Q: What is the target, and where does the binder sit?

A: It is a Sel1 repeat protein from Alphaproteobacteria. The site is a mostly helical surface with an adjoining loop.

Q: The target sequence is MAYSDTPVEPANLLGAHSLPDDLYRAGLAYATGTGTEINLVEAHKWFNLAAVRGHEDARAQRQEMAEMLTSAEVKLALQSARDWMKLAN

The starting nanobody is EVKLVESGGGLVQPGGSLRLSCAASGFSGPPRQMGWYRQTPGKQRDLVADIFPLGGIAYGDSVKGRFTISRDNTKNTVYLQMNSLKPEDTAVYYCAANPPIRGVEKYWGQGTQVTVSS

How are its mutants judged?

A: Structures and binding outcomes are all computed predictions, not measurements. Each mutant is compared with the reference, the best design so far. Numbering is sequential along each chain, without an antibody scheme.

Q: Does changing the binder's Gln33 to Phe and Phe52 to Leu give the target a stronger partner?

A: No, a far weaker one is predicted. Gln33 in CDR1 hydrogen-bonds to the target's Ala31 backbone, and Phe52 in CDR2 lies against target Ala31, Gln61, Glu64 and Met65. The mutant cannot be placed reliably, and neither change can be blamed alone.

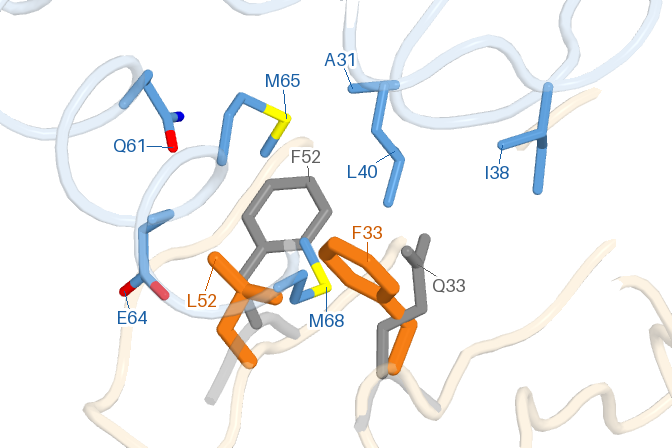
Gln33 to Phe and Phe52 to Leu on the reference pose, old side chains gray and new orange, with target residues including Ala31 and Met65 blue. Each close-up shows one of several predicted models, with close polar atoms joined by dashes; a bond that most other predictions lack is treated as absent in the text.

Q: Is Asp50 to His with Phe52 to Val likely to harm binding?

A: Yes, severe harm is expected. Asp50 in CDR2 rests against target Thr32, near Phe52's patch. With both replaced, no dependable binding position emerges to separate their effects.

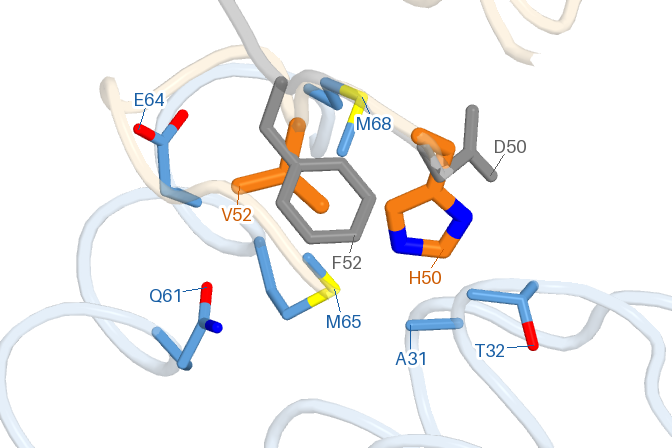
Asp50 to His and Phe52 to Val on the reference pose, near target Thr32 and Met65.

Q: Is Asp50 to Thr with Val104 to Thr favourable?

A: Yes, it is predicted to be, and both enter the reference. Thr50 only grazes target Thr32, while CDR3 position 104, previously without a steady contact, meets target Ile38. The binder's Tyr37 gains packing against target Thr32, and its Leu47 and Ala58 against target Leu28. Either change could be responsible.

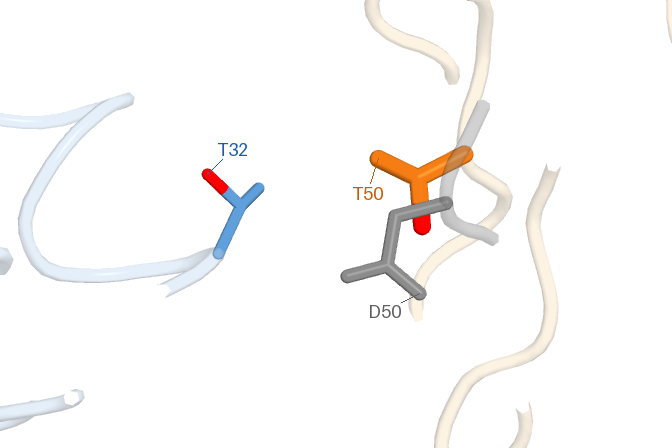
Asp50 to Thr beside target Thr32.

Q: Does Pro53 to Leu strengthen, weaken or preserve binding?

A: It weakens it greatly, by this prediction. Pro53 in CDR2 touches target Glu67 and Met68, whereas the mutant has no trustworthy placement. Proline's ring may hold the loop in shape.

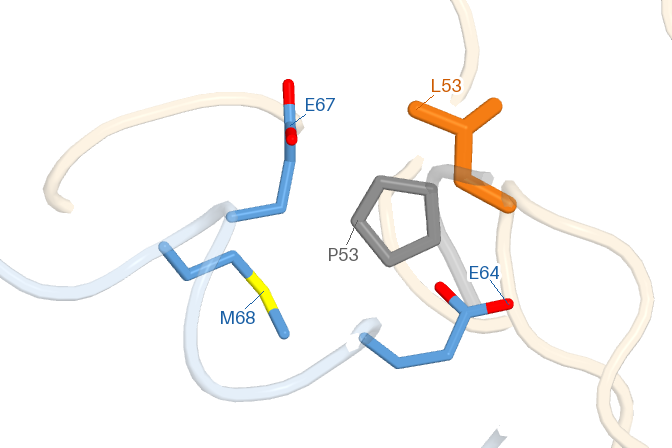
Pro53 to Leu near target Glu64, Glu67 and Met68.

Q: How does binding shift, if at all, with Leu54 to His?

A: Modelled binding shifts sharply downward. Leu54 in CDR2 lies along target Gln63, Glu64 and Glu67. Histidine adds a hydrogen bond to Glu64 but leaves Gln63. Despite gains elsewhere, framework residues Tyr37 and Leu47 lose target Thr32 and Leu28 respectively, suggesting a poorer overall fit.

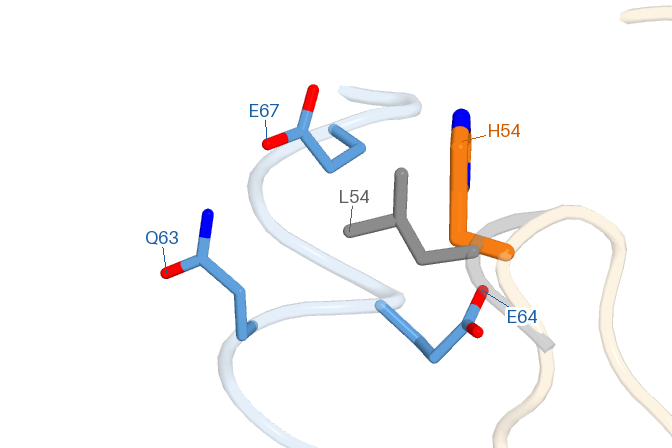
Leu54 to His with target Gln63, Glu64 and Glu67.

Q: Does Gly56 to Ile make a stronger partner?

A: No, a much weaker one in the prediction. Isoleucine keeps this CDR2 position's backbone hydrogen bond to target Glu64 and adds packing there and on target Ala60 and Gln61. However, binder Ile57 loses its bond to Gln61, and binder Leu47 and Ala58 leave target Leu28. The bulk probably displaces its neighbours.

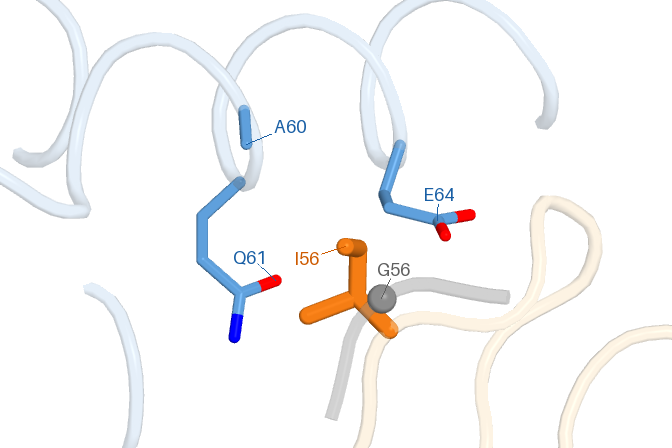
Gly56 to Ile with target Ala60, Gln61 and Glu64.

Q: Is Gly55 to Ala likely to be harmful?

A: Yes, the predicted harm is large. The backbone hydrogen bond to target Glu64 persists, so contacts do not explain it. This part of CDR2 may need a backbone shape that glycine adopts more easily.

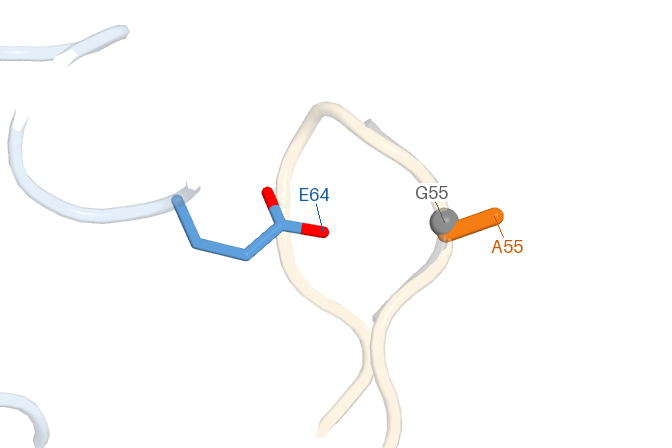
Gly55 to Ala beside target Glu64.

Q: Is Thr104 to Leu a favourable change?

A: It is computed as about neutral, so threonine stays. Both side chains touch target Ile38, and the greasier one brings no evident benefit.

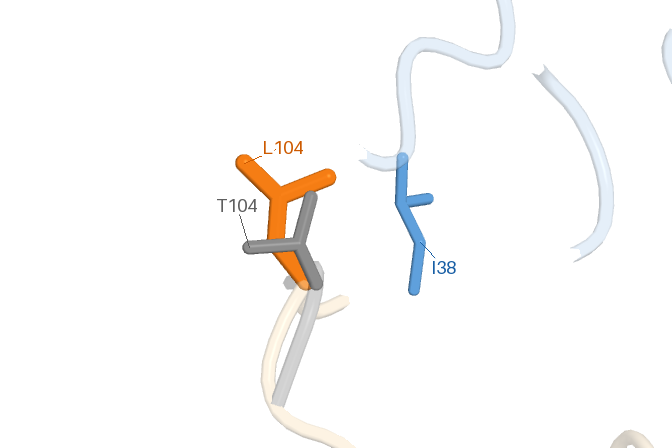
Thr104 to Leu beside target Ile38.

Q: What is your best estimate for Pro53 to Tyr?

A: It greatly weakens predicted binding. Proline's packing on target Glu67 and Met68 gives way to glancing contact with target Glu64 and Met68. The binder moves: its Arg32 gains a bond to target Ala31, but its Tyr37 and Leu47 lose target Thr32 and Leu28 respectively. Again, the loop may depend on proline.

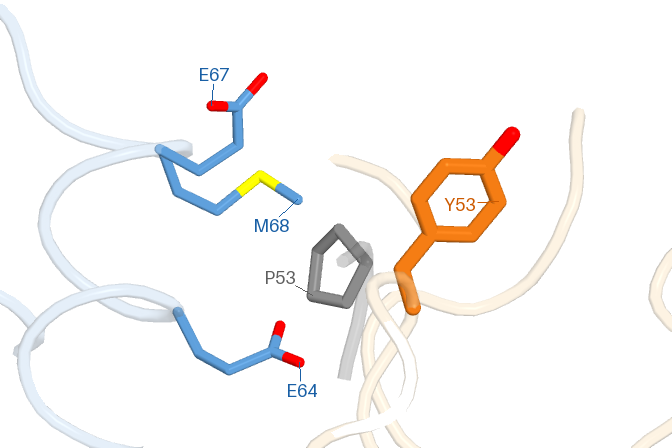
Pro53 to Tyr near target Glu64, Glu67 and Met68.

Q: Does binding shift with Leu54 to Asn?

A: It is predicted to fall steeply. Leucine covers target Gln63, Glu64 and Glu67, while this mutant finds no reliable position. As with histidine, a polar group may be a poor match for the carbon stems of those side chains.

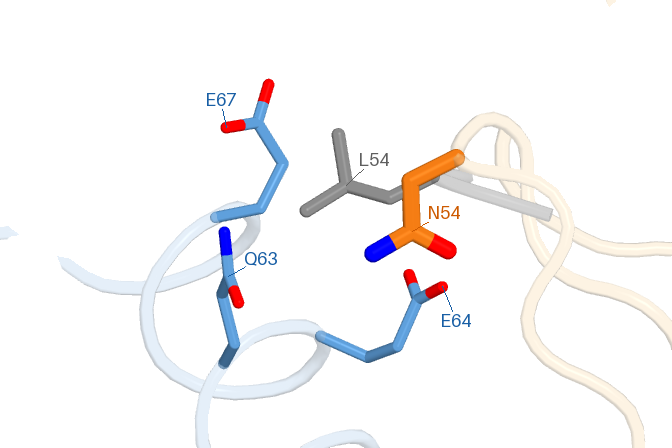
Leu54 to Asn on the reference pose, near target Gln63, Glu64 and Glu67.

Q: Does Gly56 to Ser give the target a stronger partner?

A: Yes, a stronger one is predicted, and it becomes the reference. Serine keeps the backbone bond to target Glu64, adding packing and another hydrogen bond there, while binder Phe52 reaches target Leu28. A small hydroxyl-bearing side chain seems to fit where isoleucine crowds.

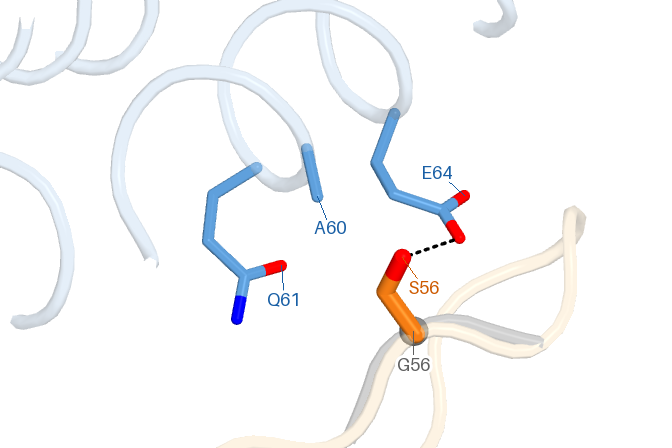
Gly56 to Ser with target Ala60, Gln61 and Glu64.

Q: Is Pro53 to Lys likely to hurt binding?

A: Yes, it is expected to hurt badly. Lysine trades proline's contact with target Met68 for a salt bridge to target Glu67 and a backbone bond to target Glu64. Binder Gln33 also loses its bond to target Ala31. Pairing charges apparently cannot replace proline's shape.

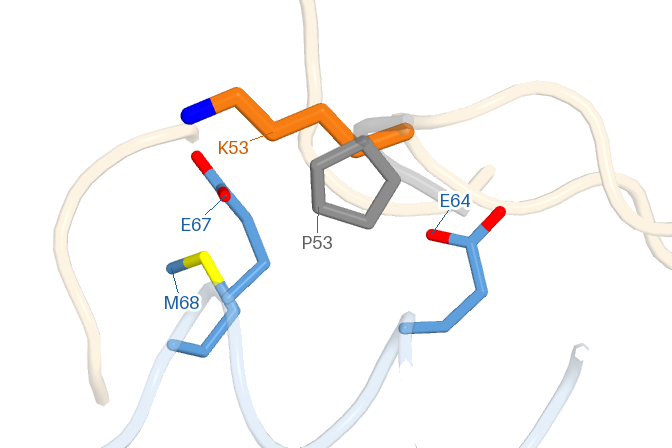
Pro53 to Lys near target Glu64, Glu67 and Met68.

Q: Is Phe52 to Tyr favourable?

A: No, it is modelled as very unfavourable. On the target, the ring keeps Gln61, Glu64 and Met65 and gains Met68, but leaves Leu28 and Ala31. Binder Gln33's bond to Ala31 also disappears. The added hydroxyl may suit this largely nonpolar spot poorly.

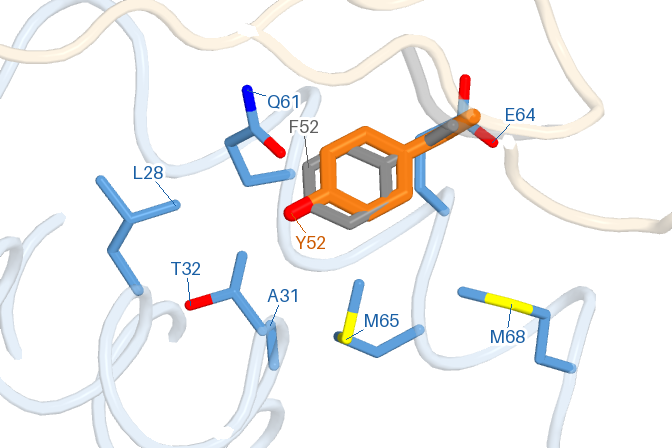
Phe52 to Tyr among target residues including Leu28, Ala31, Met65 and Met68.

Q: Does Leu54 to His with Ala58 to Val strengthen, weaken or preserve binding?

A: It weakens it greatly, as computed. Histidine again adds a hydrogen bond to target Glu64, and valine touches target Leu28 as alanine does. Although contacts appear elsewhere, binder Tyr37 and Leu47 lose packing on target Thr32, and binder Phe52 leaves Leu28. Histidine's earlier result makes it the suspect, but valine is not isolated.

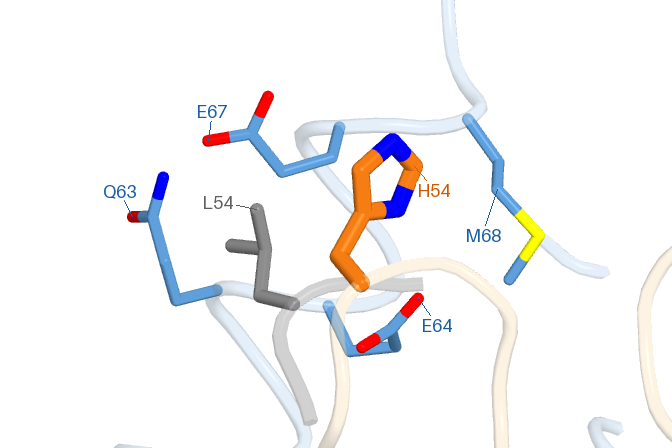
Leu54 to His with target Gln63, Glu64, Glu67 and Met68.

Q: How does binding shift, if at all, with Gly103 to Pro?

A: Predicted binding shifts upward, and this becomes the reference. Glycine has no steady contact, whereas proline settles against target Leu40 and Met68. Binder Arg32 gains a salt bridge and hydrogen bond to target Glu67, though binder Arg102 loses its salt bridge to target Glu73. Proline plausibly covers a hydrophobic patch while stiffening CDR3.

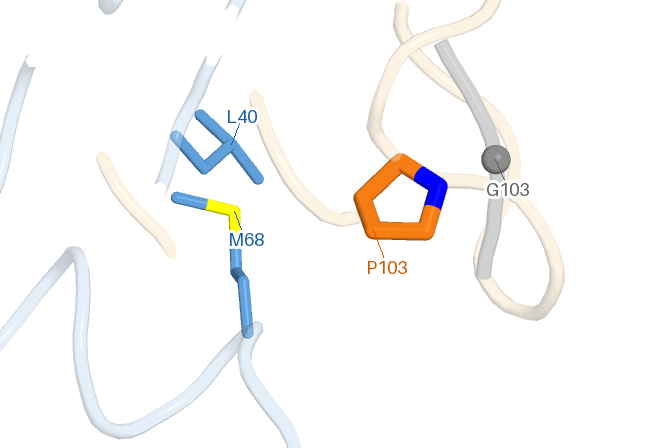
Gly103 to Pro near target Leu40 and Met68, with the old binder laid onto the new pose.

Q: Does Ile57 to Leu make a stronger partner?

A: No, a roughly equivalent one is predicted, so isoleucine stays. Both bond to target Gln61 through the CDR2 backbone, which may be why the swap matters little.

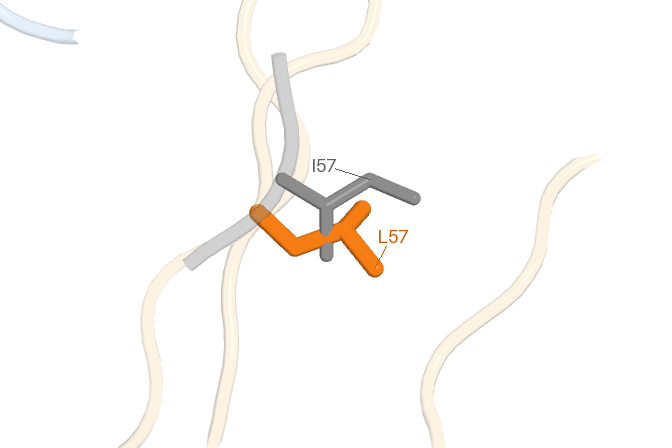
Ile57 to Leu, with no target residue near enough to draw.

Q: Is Gly55 to Ile with Tyr59 to Met likely to be harmful?

A: Yes, very harmful by prediction. Position 55 keeps its backbone bond to target Glu64, while position 59 loses a faint touch on target Leu28. Binder Phe52 also leaves Leu28, and binder Leu54 leaves target Gln63. This fits a need for glycine, although either change could contribute.

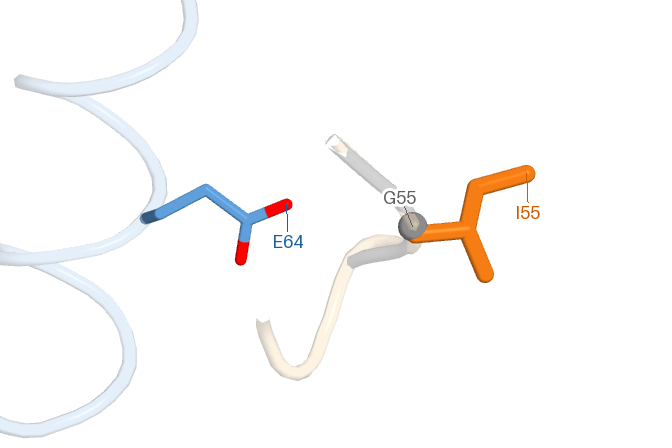
Gly55 to Ile beside target Glu64.

Q: Which design comes out best?

A: The one combining Asp50 to Thr, Gly56 to Ser, Gly103 to Pro and Val104 to Thr. It is predicted to bind far better than the start, with a confidently modelled interface.

Its sequence is EVKLVESGGGLVQPGGSLRLSCAASGFSGPPRQMGWYRQTPGKQRDLVATIFPLGSIAYGDSVKGRFTISRDNTKNTVYLQMNSLKPEDTAVYYCAANPPIRPTEKYWGQGTQVTVSS

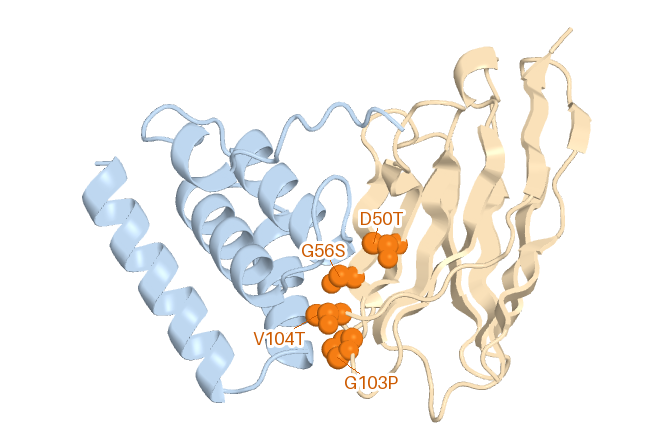
The final complex, target pale blue and binder pale orange, with side chains that differ from the start as orange spheres.

Q: What does this target want from a binder?

A: The predictions favour a CDR2 fitted closely to the target helix spanning Gln61 to Met68. That means nonpolar packing from binder Phe52, Pro53 and Leu54, glycine at 55 and a small hydrogen-bonding serine at 56, with the backbone of 54 to 56 gripping target Glu64.

Around that core, they favour binder Gln33 bonding to target Ala31, framework Tyr37 and Leu47 covering target Thr32, and salt bridges from binder Arg32 and Asp61 to target Glu67 and Arg25 respectively. In CDR3, Pro103 suits target Leu40 and Met68. Position 104 accepts threonine or leucine, and 57 isoleucine or leucine.

They argue against replacing binder residues 52 to 55, adding bulk at 56, or gaining a polar contact at the expense of the hold on target Leu28, Ala31 and Thr32.